How does a small protein grip a surface where greasy side chains sit among acids, amides and backbone groups already well served by water? Each polar group it buries needs a replacement partner, and each nonpolar patch needs a close fit. That is the problem posed by this site on the acyl-CoA thioesterase YbgC from Sporosarcina.

Target: MKASYINDFDIWSSEFTYAIPLTVRFSDVDMYGIVNNAVIISYLEYARIEYFKVIGLMDSWMNSEATIVPVVADIQCDYVKPIQYDENLAIYVKVDTIGTSSIDIHYLGKNDNGEVVFTGRSTMVQIDKRSGKGFPWSREERLLFDN

Starting minibinder, 70 residues: MLSMSIKKEEEETKITFEFPRGPFATLLLKEQEVAKKYMPDQSGFRVLIKNLNDGDPEEGPIKLTLIYPN

Co-folded model of the target and the binder:
């Protein structure tokens, strides 16, 4: 299957500047030692949350009085190669496109051998939870996504 | 689970599920159960997950689409 959000893989993959390591756990795999593909969706979540922590966005969203929160509008994941028990993954994360109150996040998963095991994308929207409407990124916030 | 549909085309098959939202813990368990039952453990397919509530995605139904090559 072709991933429509990737035009030139070599260029696209070279644009990632951030990665999170993850070691596959025994609970992640089936009886044949292969990671359940539904678990890979949780790997995307883990990676984007760690990315948001590093660039400094999580604090404002996790404030106990916060009314502005992130929400995932959609997720796409393309499963390229099976993942084995006890593999160490590198999950690369970048913001590809910045909208008014949304961002398009891209993901690239590689195993210990540097082989691609999955690619993905998600649209995340900043929402005012009192109204349910999108809440625009500030200029400061937009600069954080370029790091 | 509110609905399930299957659309078979020449080059691919799409299976679409719709799930209601409810208490968070109950939905989490149902989503994990459905994912384990219907998602293949191999490469070559695509998963799409979309929140269908325009206002509060935590309130509305979730659409899950699995796409397999034929």
């Amino acid at each position: 299957m072709k991933a429509s959000y990737i035009n030139d893989f070599d260029i696209w993959s070279s644009e990632f500047t951030y990665a999170i390591p993850l070691t596959v756990r025994f609970s992640d795999v089936d009886m044949y030692g292969i990671v359940n593909n539904a678990v890979i969706i949780s790997y995307l979540e883990y990676a984007r949350i760690e990315y948001f922590k590093v660039i400094g966005l999580m604090d404002s969203w996790m404030n106990s009085e916060a009314t502005i929160v992130p929400v995932v509008a959609d997720i796409q994941c393309d499963y390229v190669k099976p993942i084995q028990y006890d593999e160490n993954l590198a999950i690369y994360v970048k913001v590809d496109t910045i909208g008014t109150s949304s961002i398009d996040i891209h993901y690239l998963g590689k195993n210990d051998n540097g082989e691609v095991v999955f690619t993905g994308r998600s649209t995340m929207v900043q929402i005012d939870k009192r109204s349910g409407k999108g809440f625009p990124w500030s200029r400061e916030e937009r600069l954080l996504f370029d790091n | 689970m509110l609905s399930m549909s299957i659309k078979k085309e020449e080059e691919e098959t799409k299976i679409t599920f719709e799930f209601p939202r409810g208490p968070f813990a109950t939905l989490l368990l149902k989503e994990q159960e459905v994912a384990k039952k219907y998602m293949p453990d191999q490469s070559g397919f695509r998963v799409l997950i979309k929140n269908l509530n325009d206002g509060d995605p935590e309130e509305g139904p979730i659409k899950l689409t699995l796409i397999y090559p034929n």

All structures and outcomes here are computed rather than measured, so a change in binding means a change in how favorable the predicted interface looks. Each mutant is made from the best design so far, the incumbent, and compared with it.

## Mutant 1

The starting binder has no reliable placement on the target, so its strand residue V47 has no assignable contacts. Is V to Q at position 47 likely to make it stickier?

No, likely less sticky, and the start remains the incumbent. The placement stays uncertain, so contacts cannot explain the loss, though valine generally suits strands better than glutamine.

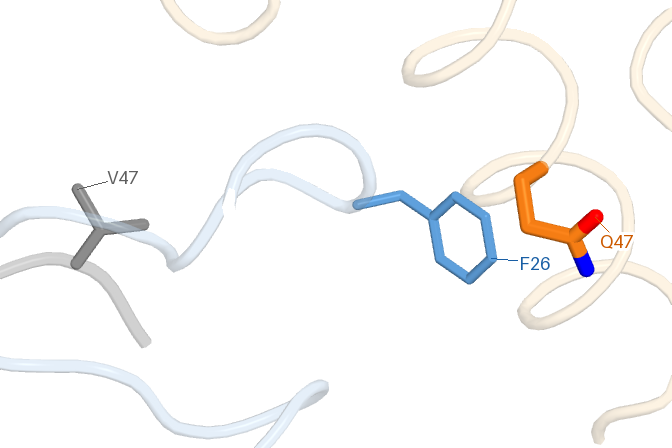
V to Q at position 47 with target F26, showing the old side chain in gray, the new in orange and target residues in blue. Only one of the repeated predictions is pictured each time, with dashes for its possible hydrogen bonds; the text counts only contacts that most of the models share.

## Mutant 2

Binder loop residue D56 likewise has no assignable partners. Would D to R at position 56 be an upgrade?

Yes, a predicted upgrade, and the new incumbent. The binder now settles into place, with R56 against target I127 and G132. Arginine's long stem may reach surface that aspartate cannot.

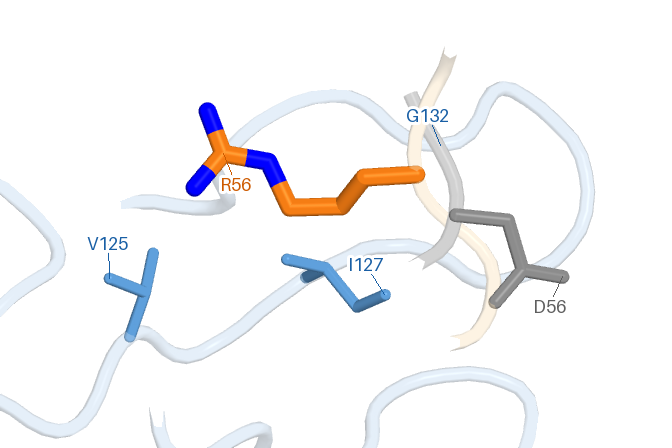
D to R at position 56, with target V125, I127 and G132.

## Mutant 3

K36, in the binder's helix, makes no consistent target contact. Is K to L at position 36 expected to increase affinity?

No; a large decrease is expected, and the docking becomes uncertain. Direct contacts do not explain this sensitivity.

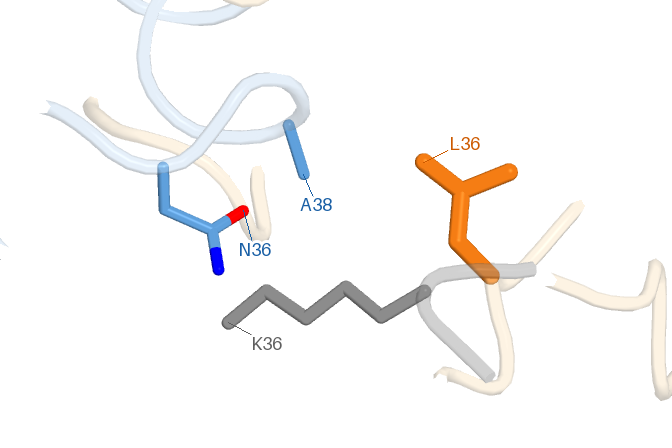
K to L at position 36, with target N36 and A38.

## Mutant 4

Binder strand residue R46 lies against target M1, Q76 and D78, forms a salt bridge with D78 and hydrogen-bonds to the K2 backbone. Up, down or flat: how does R to N at position 46 affect binding?

Far down, in the prediction, with no dependable placement left. Short, neutral asparagine cannot form the salt bridge and probably cannot span these partners.

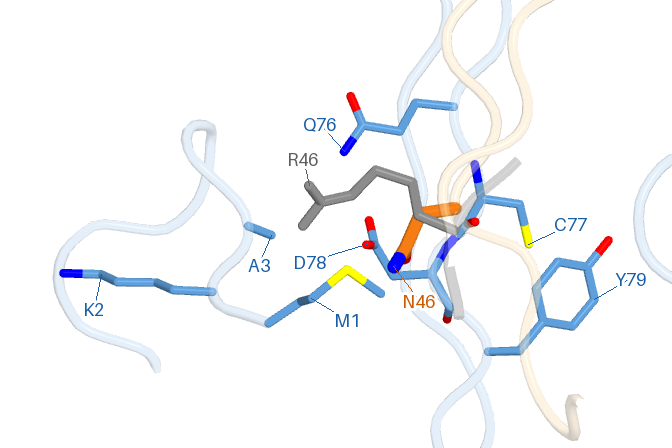
R to N at position 46, with target M1, K2, Q76 and D78.

## Mutant 5

Binder helix residue L28 rests on target I41. How does L to Q at position 28 compare with the incumbent?

It is predicted to underperform. Q28 finds no steady partner, although binder M39, L52 and P57 gain contacts with target A38, I127 and I127's strand counterparts aside, A73 going to L52. These apparently fail to repay the loss of a well-matched hydrophobic pair.

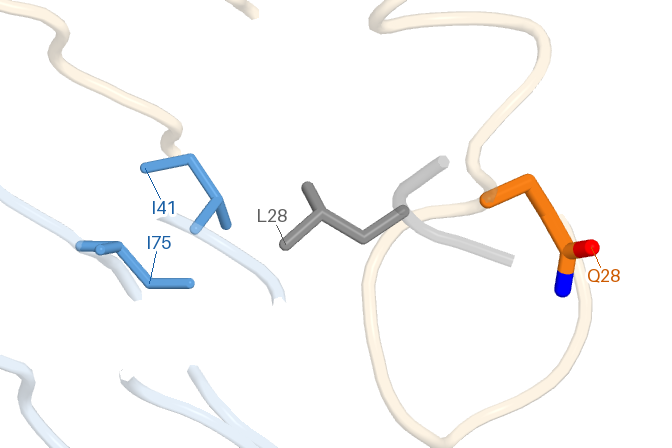
L to Q at position 28, with target I41 and I75.

## Mutant 6

The incumbent's R46 still links target M1, K2, Q76 and D78. What is the call on R to K at position 46: keep, cut or indifferent?

Cut; predicted binding worsens sharply, and the binder loses its clear placement. Charge alone seems insufficient, perhaps because lysine lacks arginine's flat, branched array of hydrogen-bond donors.

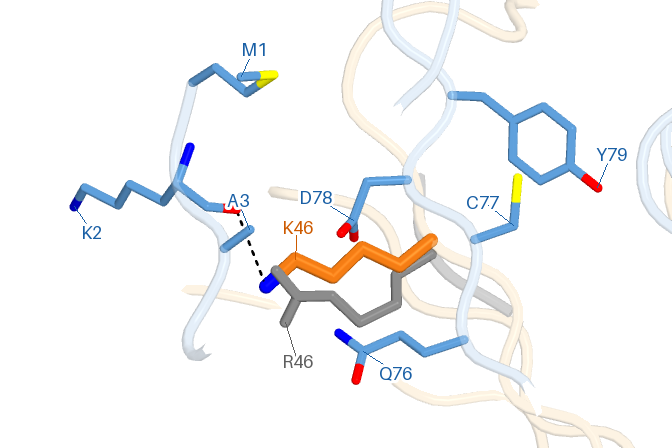
R to K at position 46, with target M1, K2, Q76 and D78.

## Mutant 7

Binder strand residue N51 shares a backbone hydrogen bond with target A73. Is N to A at position 51 likely to make the binder stickier?

No, likely less sticky, and no trustworthy docking remains. Alanine could make the same backbone bond, so that contact does not explain the loss.

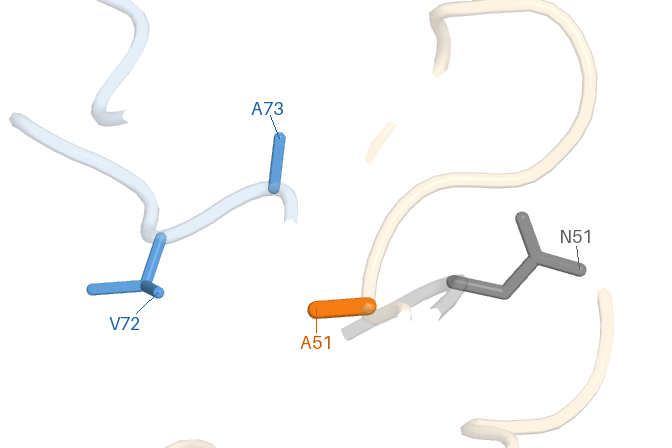
N to A at position 51, with target V72 and A73.

## Mutant 8

Binder loop residue Q42 only grazes target N37. Suppose Q to L at position 42 is swapped in: is that an upgrade?

No, a large predicted downgrade, leaving the placement unresolved. So faint an original contact offers little explanation.

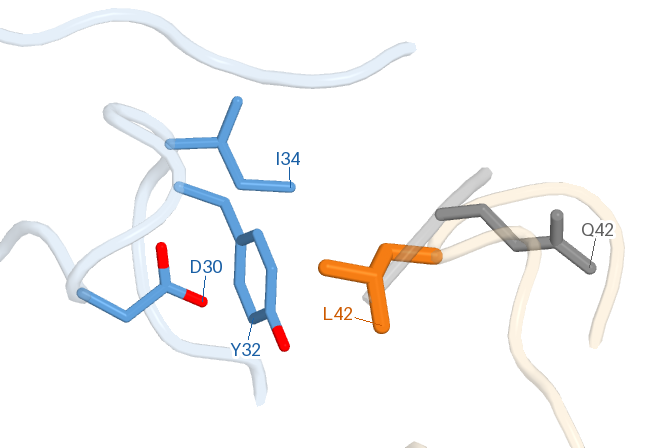
Q to L at position 42, with target D30, Y32 and I34.

## Mutant 9

In the incumbent, V47 pairs its backbone with target C77 and leans on Y79. Is V to R at position 47 expected to increase affinity?

No; a large decrease is expected, with no reliable docking. Since glutamine also lost here, the position probably prefers a compact, nonpolar strand former to a long polar side chain.

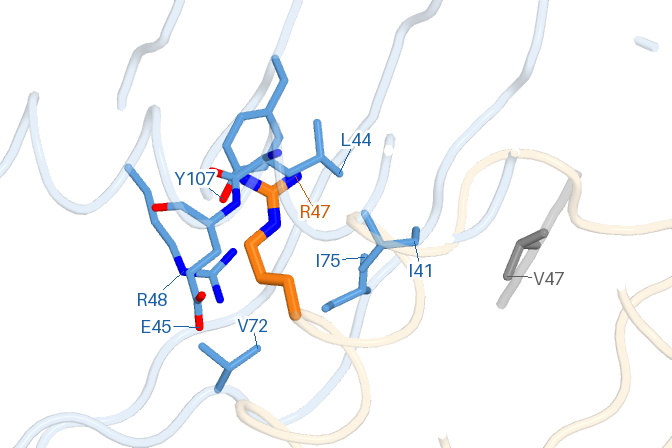
V to R at position 47, with target I41, E45, R48 and I75.

## Mutant 10

Binder loop residue D54 just brushes target V71. Does D to P at position 54 send binding up, down or flat?

Far up, as modelled, and this mutant becomes the incumbent. P54 sits against target A73, while binder R56 gains a hydrogen bond to the target's S131 backbone. Proline may stiffen the loop in a shape that serves both contacts.

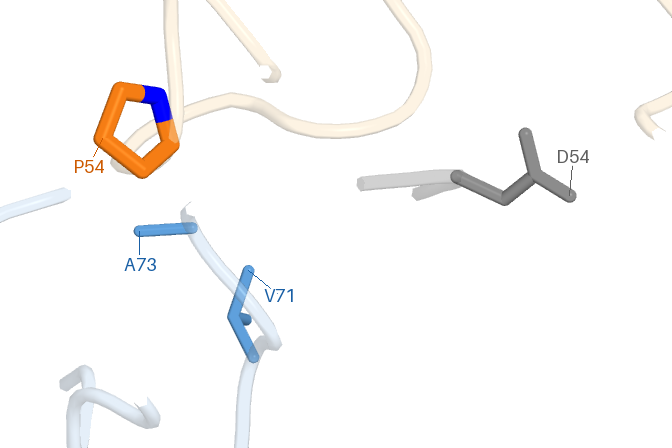
D to P at position 54, with target V71 and A73.

## Mutant 11

Binder loop residue G44 makes a backbone-to-backbone hydrogen bond with target Y79. How does G to F at position 44 fare against the incumbent?

It is predicted to outperform it by a wide margin, and takes its place. F44 nestles against target N37 and Y79. Binder F45 trades target N37 for M1, binder V47 adds packing with target C77, and binder S43 leaves target K81 and P82. The ring plausibly covers surface that glycine leaves bare.

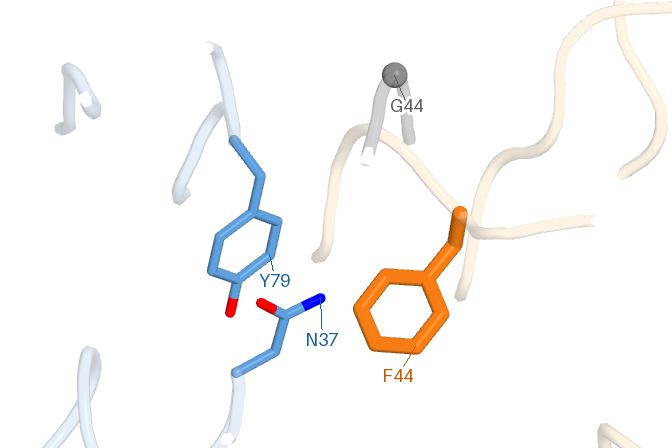
G to F at position 44, with target N37 and Y79.

## Mutant 12

Binder P54 touches target A73. Is P to L at position 54 one to keep, cut or treat indifferently?

Cut; computed binding is far worse. L54 reaches target A73 and V125, and binder F44, I49 and L52 gain contacts. However, helix residue F24 loses target D74, and its neighbors A25 and L28 lose target I41. Proline's constraint, absent from both leucine and aspartate, may help keep the whole binder seated.

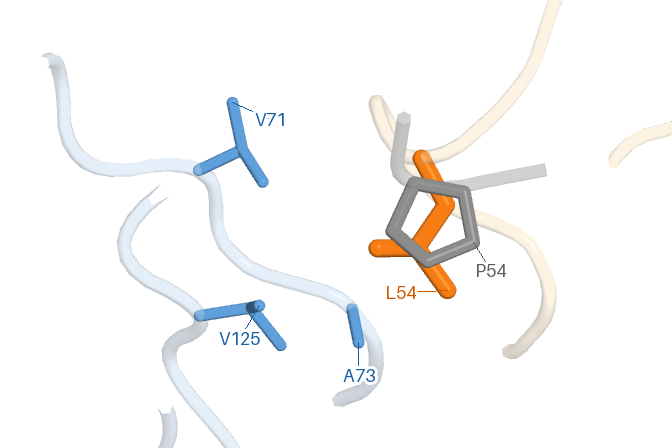
P to L at position 54, with target V71, A73 and V125.

## Mutant 13

Binder R46 now touches target Q76, bonds to the K2 backbone and pairs its charge with D78. Is R to S at position 46 likely to make the binder stickier?

No, likely far less sticky. S46 touches and hydrogen-bonds to target D78, but the salt bridge and other partners are gone. The binder shifts, rearranging its helix contacts. Together with asparagine and lysine, this suggests that reach, charge and hydrogen-bond geometry matter jointly.

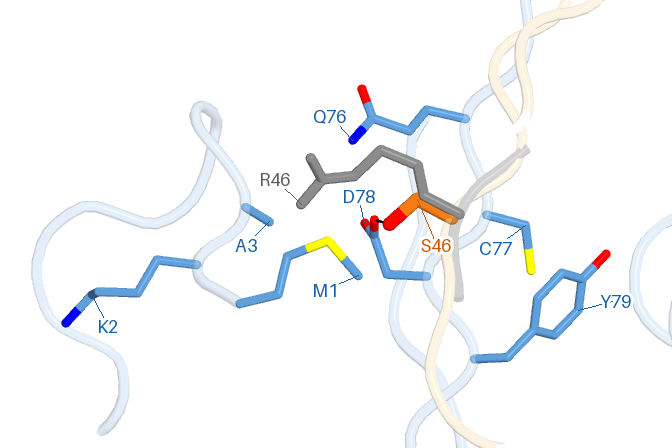
R to S at position 46, with target K2, Q76 and D78.

## Mutant 14

Binder strand residue F45 contacts target M1 and pairs its backbone with Y79. Would F to W at position 45 be an upgrade?

No, a steep predicted downgrade. W45 retains both interactions, while binder F24 loses target D74. The larger ring may nudge the binder, but the contacts hardly explain so large a drop.

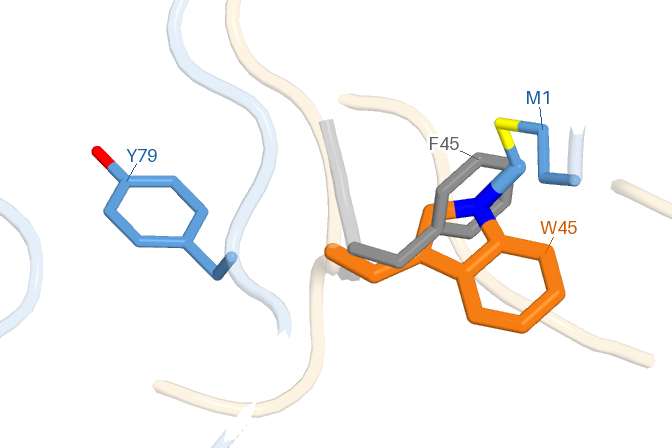
F to W at position 45, with target M1 and Y79.

## Mutant 15

Binder strand residue L48 lies against target Q76. Is L to M at position 48 expected to increase affinity?

No; essentially no change is expected, so leucine stays. M48 also meets Q76, suggesting that either medium-sized nonpolar side chain serves.

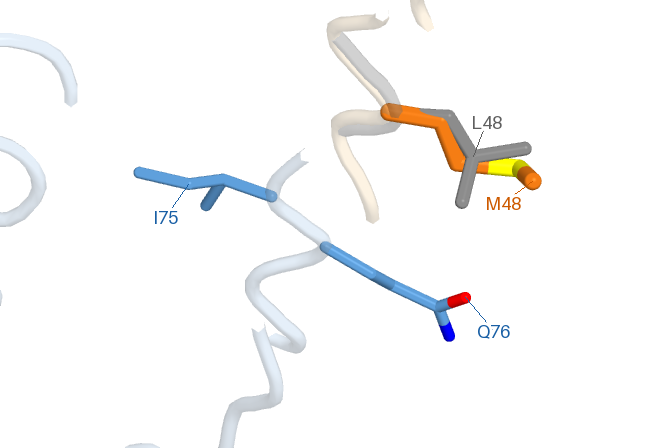
L to M at position 48, with target I75 and Q76.

## Mutant 16

Binder helix residue F24 covers target D74 and I75. Up, down or flat: what does F to W at position 24 do?

Predicted binding is about flat, and phenylalanine stays. W24 keeps both partners and adds target V72, while binder I49 picks up target I41. There seems to be room for a larger ring, but little reward.

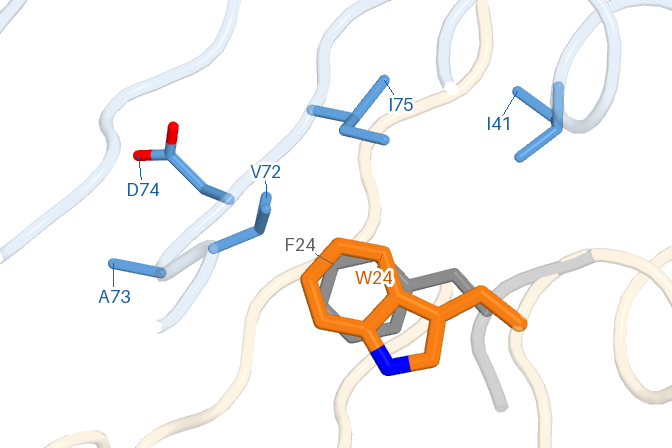
F to W at position 24, with target V72, D74 and I75.

## Mutant 17

Binder F44 rests against target N37 and Y79. How does F to Y at position 44 compare with the incumbent?

It roughly matches it in the prediction and is not carried forward. Y44 keeps the packing and adds a hydrogen bond to N37, which may merely replace bonds to water.

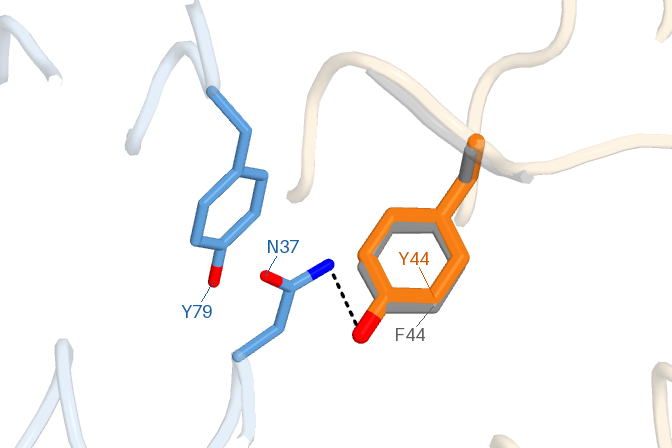
F to Y at position 44, with target N37 and Y79.

## What the target wants

The best design combines D to R at position 56, D to P at position 54 and G to F at position 44. It ranks far above the start and has a confidently predicted interface.

Its sequence: MLSMSIKKEEEETKITFEFPRGPFATLLLKEQEVAKKYMPDQSFFRVLIKNLNPGRPEEGPIKLTLIYPN

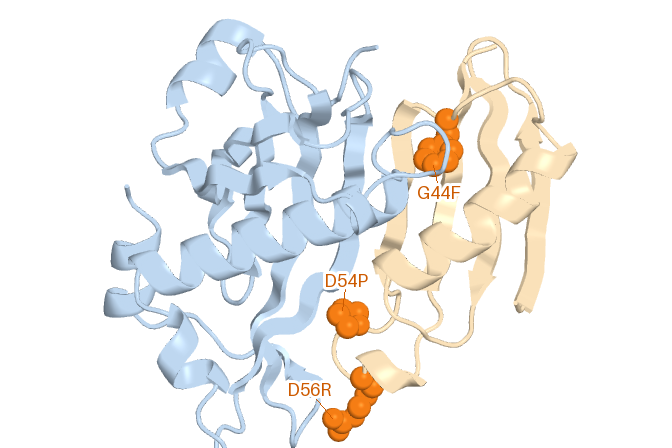
The final complex, with the target pale blue, the binder pale orange and side chains that differ from the start as orange spheres.

The predictions favor a binder strand that pairs with the target's own, joining the backbones of binder F45, V47, I49 and N51 to target Y79, C77, I75 and A73. Among the residues tried, they prefer phenylalanine at 45, arginine at 46 opposite target D78, compact valine at 47 and asparagine at 51. Position 48 accepts leucine or methionine.

Around that strand, they favor an aromatic ring at 44, rigid proline at 54 and arginine at 56, which ends up bonding to the backbone of target K129, R130 and S131. The helix contributes an aromatic ring at 24 and a leucine at 28 against target A38 and I41.

They disfavor replacing binder R46, even with lysine, putting long polar side chains at 28 or 47, enlarging F45, and placing leucine at 36, 42 or 54. Extra contacts alone do not ensure better predicted binding, especially when the helix loses its own.